The target was 3-demethoxyubiquinol 3-hydroxylase from a Hyphomonadaceae bacterium, with the sequence: MRKPRPIAPGNSAGAQIDKARLAQMLRVDHAGEMAAVEIYKAQKAVFARTANTGDIYRQLDAQEKDEIIHKAEFDKILIERGIRPTIMAPIWQPAAWALGTITALMGEKAAHACTEAVEAVIEEHYLSQETELGATEADLRATIQKFREEETKHKDDAIAFGAKEAVGYPILSAFIKAGCRAAIGISQRI

The starting design was a 64-residue minibinder: MTKEEKKIQIKKDLKKYLKKGNDYSDYGLSDFGVEERADAAAIILDILDDDELIQRFYDFLKNA

Predicted complex (target, then binder):
Amino acid sequence: MRKPRPIAPGNSAGAQIDKARLAQMLRVDHAGEMAAVEIYKAQKAVFARTANTGDIYRQLDAQEKDEIIHKAEFDKILIERGIRPTIMAPIWQPAAWALGTITALMGEKAAHACTEAVEAVIEEHYLSQETELGATEADLRATIQKFREEETKHKDDAIAFGAKEAVGYPILSAFIKAGCRAAIGISQRI
Amino acid sequence: MTKEEKKIQIKKDLKKYLKKGNDYSDYGLSDFGVEERADAAAIILDILDDDELIQRFYDFLKNA
């Protein structure tokens, strides 16, 4: 559709983001929530089998439940808007599982460091999206803001449980954040 | 066993572990990418290349 020449791409205050950009944003959000579910599920499996039924298992279980809700909401949004999920899901899911399993085997603090690193990247990404979304996407912006606040809580809880005290934390955190940022970049495009 | 021998054994044992499933995860994953998950774990172990982590993984699978 072509309107009489608008001053900017799209129309006035309500159309600040086009469909292609929105699809990029939502595809990444969906992929990130799917990966978070897989990470926490894998970490829970490790701690359950090493007879650790204490605080970390319960914390991971609560976090997984939040991410399942987040993923379900983005599943619904993708369907409603006719947006396909990333074709990289068959790679991201095994990668997320492996990350979760290995960080849990490194110990409780390393598992929390993984949470802190992943949630920090997601938090940063959601905040950027909230800034980019305009008035015509107010409901979506509110949803993303709510989910970001929950991710911030997961990150802060992980820090309180000793994420930054994990052995090798600076290298582990940098490795995980770099991987997450690369996955975001790829998932936006495919 | 050498580090490399442990990595090879970890990959073999991990595939068995994933095919069986476990009490907490339902990772009896005939159709959820057992090979892909084992490959991803092996890649991460190669990147990190940490003797203690490799031993912990080996022991975890041995006792599973």

The site was largely helical and nonpolar, running along target residues P94, W97, A98, I102, L105 and M106, with the charged E38 and R49 also taking part. The binder's first helix lay against target W97 and R49, its second reached from E38 and P94 to I102 and F175, and its third covered the region around L105. All structures were computed, and each effect on binding was judged from a structure prediction model's assessment of the interface, not measured.

The first trial, I44F in the binder's second helix, was predicted to stabilize the complex. Isoleucine had rested against target A98 and I102; phenylalanine kept both and extended to L99 and F175, while binder I47 lost its contact with F175. The larger ring probably filled this hydrophobic patch more completely, and it was carried forward.

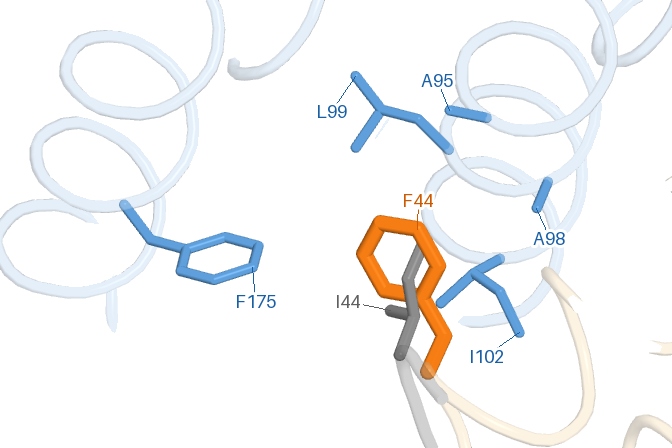
I44F, with the old side chain in gray, the new one in orange, and target A95, A98, L99, I102 and F175 in blue. Dashes in these pictures mark polar contacts in a single prediction; the text goes by what most predictions agree on, which may be fewer bonds.

A40G, a turn earlier in the same helix, was predicted to destabilize the complex severely. Alanine had sat against target P94, whereas the glycine variant could not be placed reliably. Losing the methyl group may have removed a close fit, loosened the helix, or both.

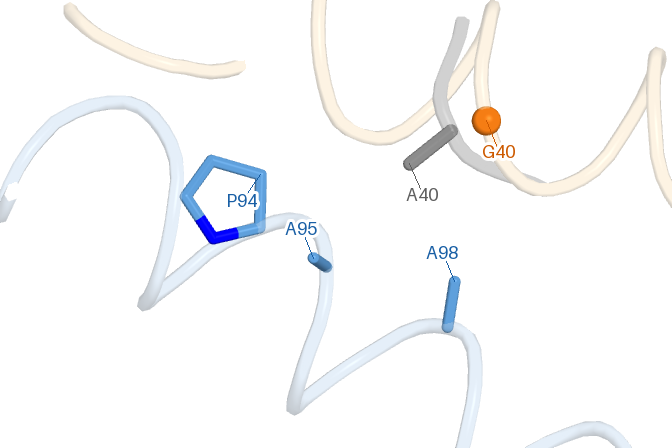
A40G beside target P94, A95 and A98.

For R37Y, also in the second helix, predicted stability was essentially unchanged. Arginine had formed a salt bridge with target E38 and lain along P94 and W97. Tyrosine hydrogen-bonded to E38, preserved that packing and added Q93, which apparently compensated for the lost charge in this design. Arginine was retained.

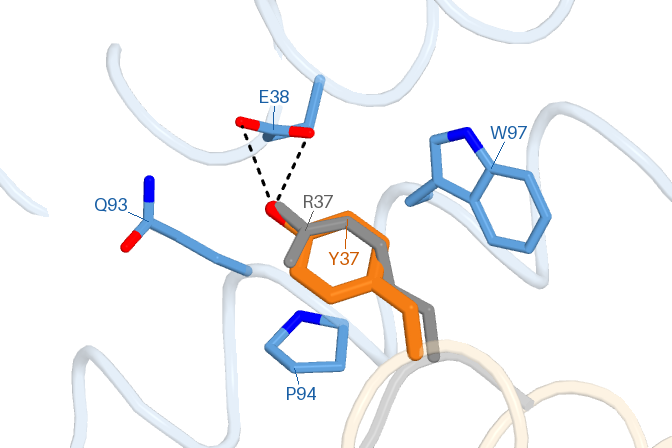
R37Y with target E38, Q93, P94 and W97.

In the third helix, R56Q brought a large predicted destabilization. Arginine had donated hydrogen bonds to the backbone of target L105 and M106, but glutamine only grazed L105, and binder Y24 also parted from target K41. Glutamine can donate such bonds, but it was probably too short to reach.

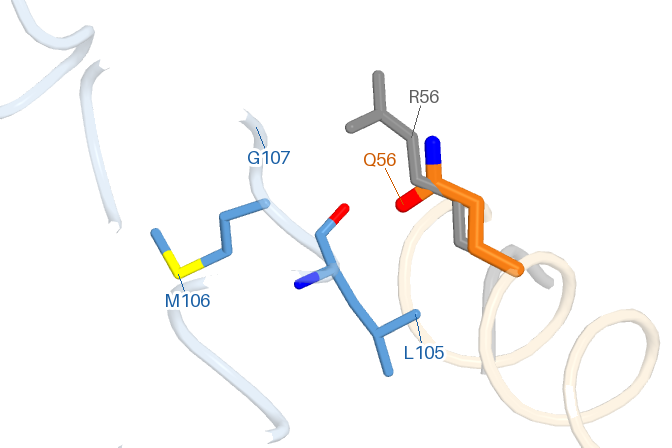
R56Q near target L105, M106 and G107.

R56V, at the same position, was predicted to be strongly destabilizing as well. Valine, whose side chain cannot form hydrogen bonds, found no lasting partner, and the binder adopted a different pose. Together, the two variants suggested that arginine's reach to the target backbone helped to hold the third helix in place.

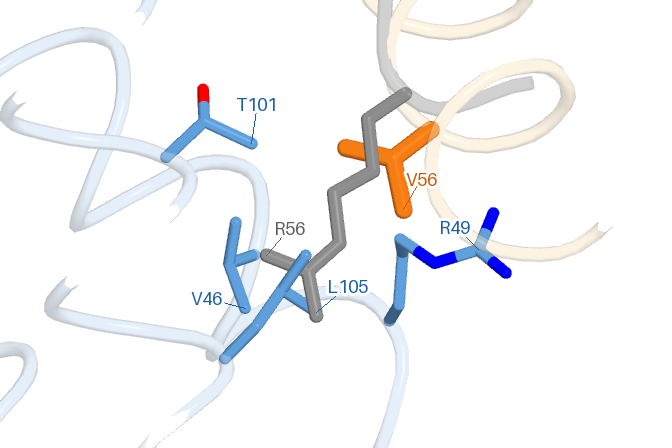
R56V, with the old binder laid onto the new pose, and target V46, R49, T101 and L105.

The next trial, L53F in the third helix, sharply lowered the predicted stability of the complex. Leucine had nestled against target L105 and M106, and with phenylalanine no dependable pose emerged. The rigid ring may have been too bulky for this spot, although there were no new contacts from which to confirm that.

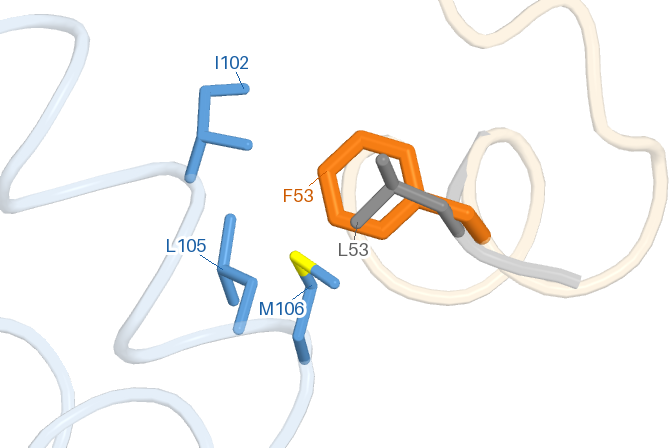
L53F beside target I102, L105 and M106.

G21E and Y24S, made together in the first helix, were predicted to stabilize the complex. Binder position 21 had no persistent contact before or after, and serine gave up the tyrosine's contact with target K41, so the contacts did not explain the gain. Glutamate favors a helix more than glycine does, but neither substitution could be credited alone. Both joined I44F in the best design so far.

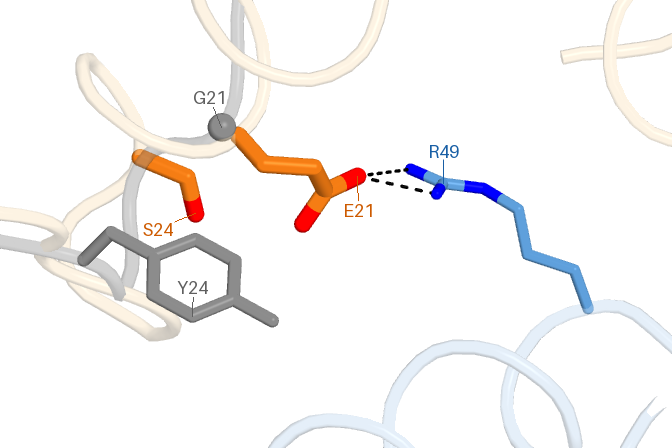
G21E and Y24S, with the old binder laid onto the new pose, and target R49.

On this background, R37F was predicted to destabilize the complex greatly. Phenylalanine, having no polar group to offer target E38, lost the salt bridge and left W97, settling against P94, A95 and A98 as the pose shifted. Binder L14 and E36 came away from target W97 and P94, respectively. New contacts, including a hydrogen bond from binder Y17 to target R49, evidently did not make up the difference.

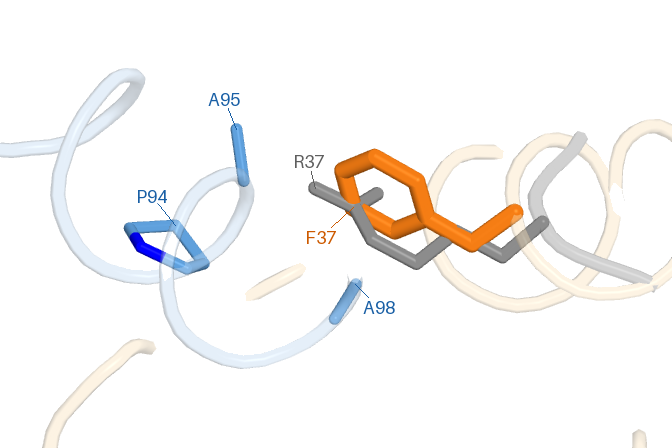
R37F, with the old binder laid onto the new pose, and target P94, A95 and A98.

Pairing I8E in the first helix with S30Q in the following loop made no appreciable difference to predicted stability. Neither position engaged the target consistently, with either its old or its new side chain, and the pair was not kept.

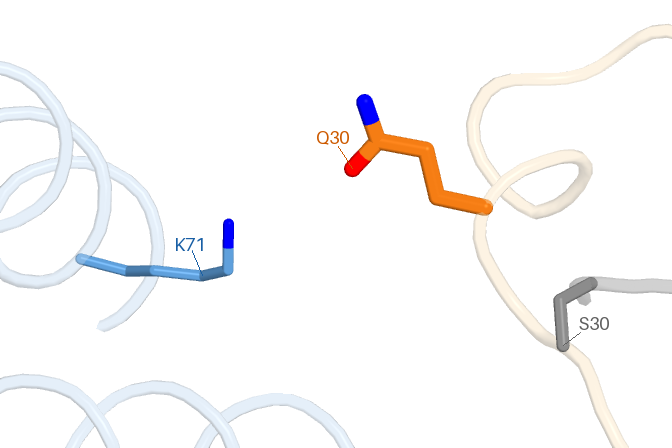
S30Q, with the old binder laid onto the new pose, and target K71.

F60H, near the end of the third helix, was predicted to destabilize the complex. Histidine touched target V46, R49 and L105, just as phenylalanine had, so a change of partners was not the cause. Its smaller, more polar ring was presumably a poorer match for valine, leucine and the aliphatic stem of arginine.

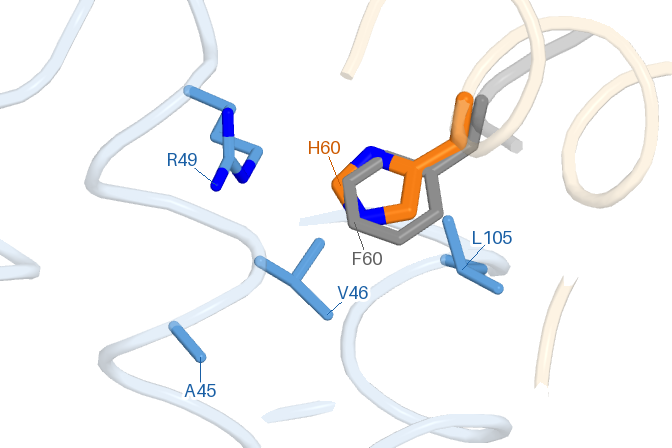
F60H among target A45, V46, R49 and L105.

With R37H, the modelled complex was less stable than with the best design so far. Histidine stayed against target P94 and W97, and binder I47 regained target F175, but the salt bridge to E38 disappeared. A short and mostly neutral side chain seemed unable to stand in for arginine at that carboxylate.

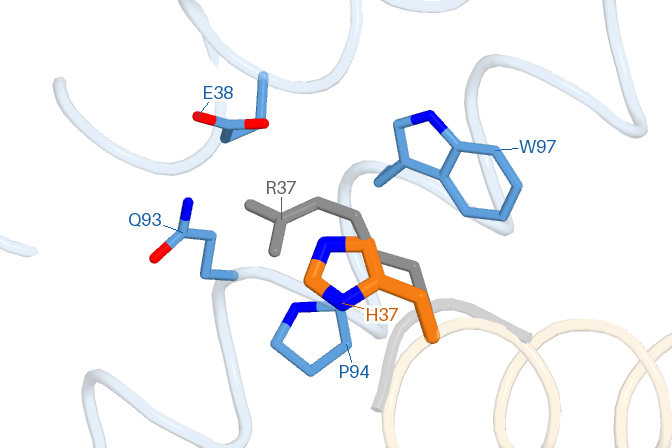
R37H with target E38, Q93, P94 and W97.

R37Y was then tried again, now alongside G21E and Y24S, and was predicted to destabilize the complex. As before, tyrosine exchanged the salt bridge with target E38 for a hydrogen bond and lay against Q93, P94 and W97. These contacts did not account for the different outcome, which suggested that tolerance of tyrosine depended on the rest of the binder.

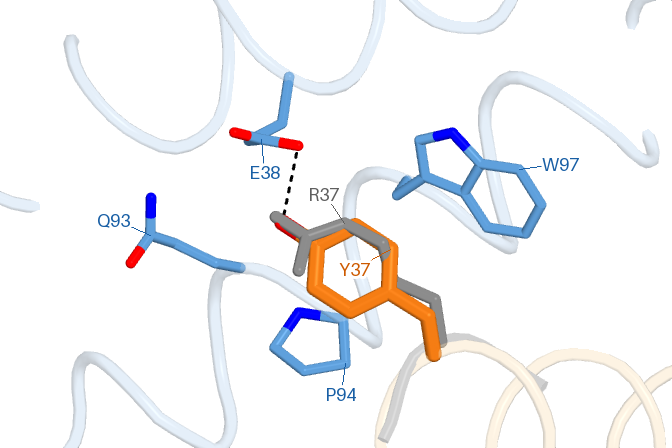
R37Y beside target E38, Q93, P94 and W97.

A predicted stabilization followed from L18I in the first helix. Both leucine and isoleucine leaned on target W97, but the surroundings changed: binder Y17 gained contact with target R49 and W97, and binder E21 with target A45, while binder L45 lost target I102. Isoleucine branches closer to the backbone, which may have let the helix seat more snugly. The substitution was carried forward.

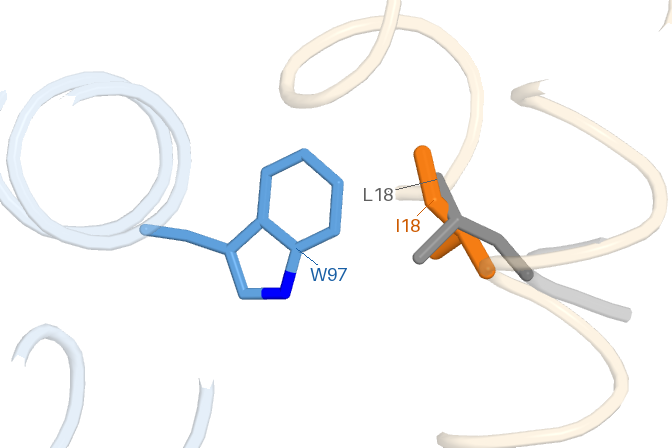
L18I against target W97.

R37S was predicted to destabilize the complex by a wide margin. Where arginine had paired with target E38 and covered Q93, P94 and W97, serine merely brushed A98. The binder shifted, gaining some contacts but separating its Y17, E21 and Y27 from target W97, A45 and K41, respectively. Serine was probably too small to supply either the polar link or the packing.

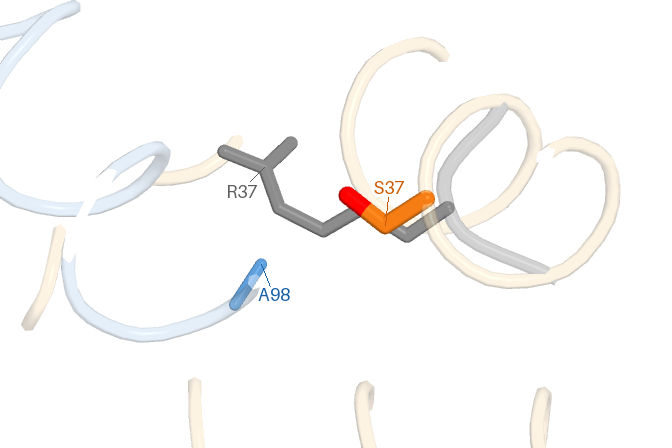
R37S, with the old binder laid onto the new pose, and target A98.

Combining Y27G in the loop with F60E in the third helix caused a large loss of predicted stability. Tyrosine had rested on target K41, and phenylalanine on V46, R49, T50 and L105; without them, the binder's placement became uncertain. A charge on a mostly nonpolar patch and a more flexible loop were both plausible causes, and the trial could not separate them.

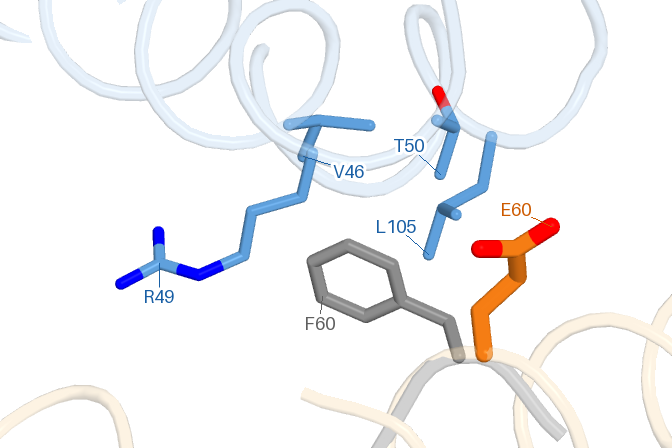
F60E, with the variant laid onto the earlier design's pose, and target V46, R49, T50 and L105.

E21N, in the first helix, was predicted to destabilize the complex. In the best design so far, glutamate lay against target A45 and formed a salt bridge with R49, whereas the shorter, uncharged asparagine only skimmed them. This suggested that glutamate's reach and charge were useful by this stage, without establishing why G21E and Y24S had helped earlier.

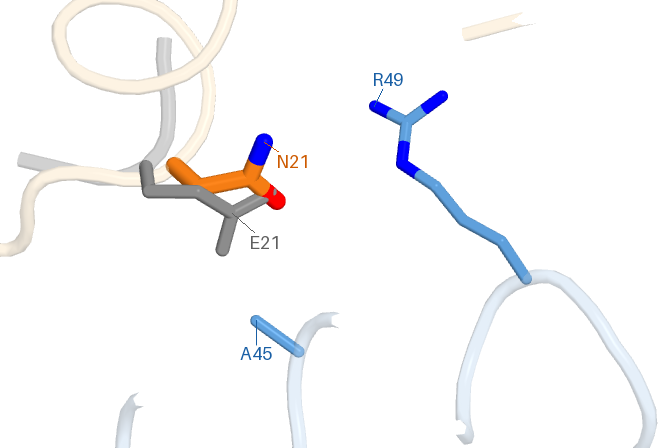
E21N near target A45 and R49.

The best design overall carried L18I, G21E, Y24S and I44F, and was predicted to form a far more stable complex than the starting design, with a confidently modelled interface. Its sequence was: MTKEEKKIQIKKDLKKYIKKENDSSDYGLSDFGVEERADAAAIFLDILDDDELIQRFYDFLKNA

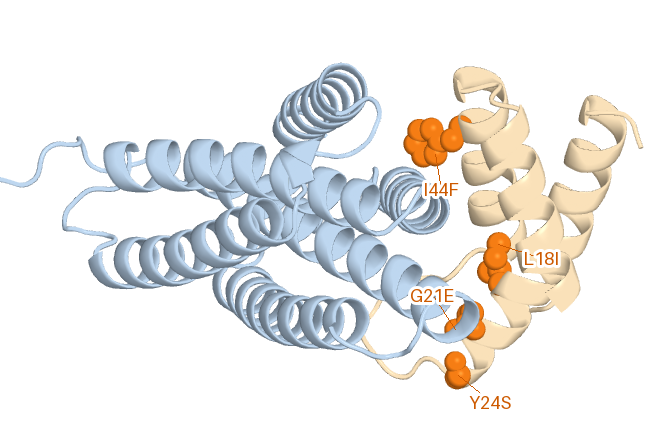
The whole final complex, with the target in pale blue, the binder in pale orange, and side chains that differ from the start as orange spheres.

The predictions favored a binder that covered the target's nonpolar surface with closely fitted side chains. These were phenylalanine at position 44 for target A98, L99, I102 and F175, phenylalanine at 60 for V46 and L105, alanine at 40 for P94, and leucine at 53 for M106. Isoleucine was preferred at 18, where it joined binder L14 and Y17 around target W97. Binder F57 also lay on the nonpolar surface but was never varied.

Around this packing, the predictions favored long, charged side chains: arginine at 37 for target E38, arginine at 56 for the backbone of L105 and M106, and glutamate at 21 for R49. They weighed against shorter or neutral replacements for these, with tyrosine at 37 tolerated in only one background, and against glycine at 40, phenylalanine at 53 and a more polar side chain at 60.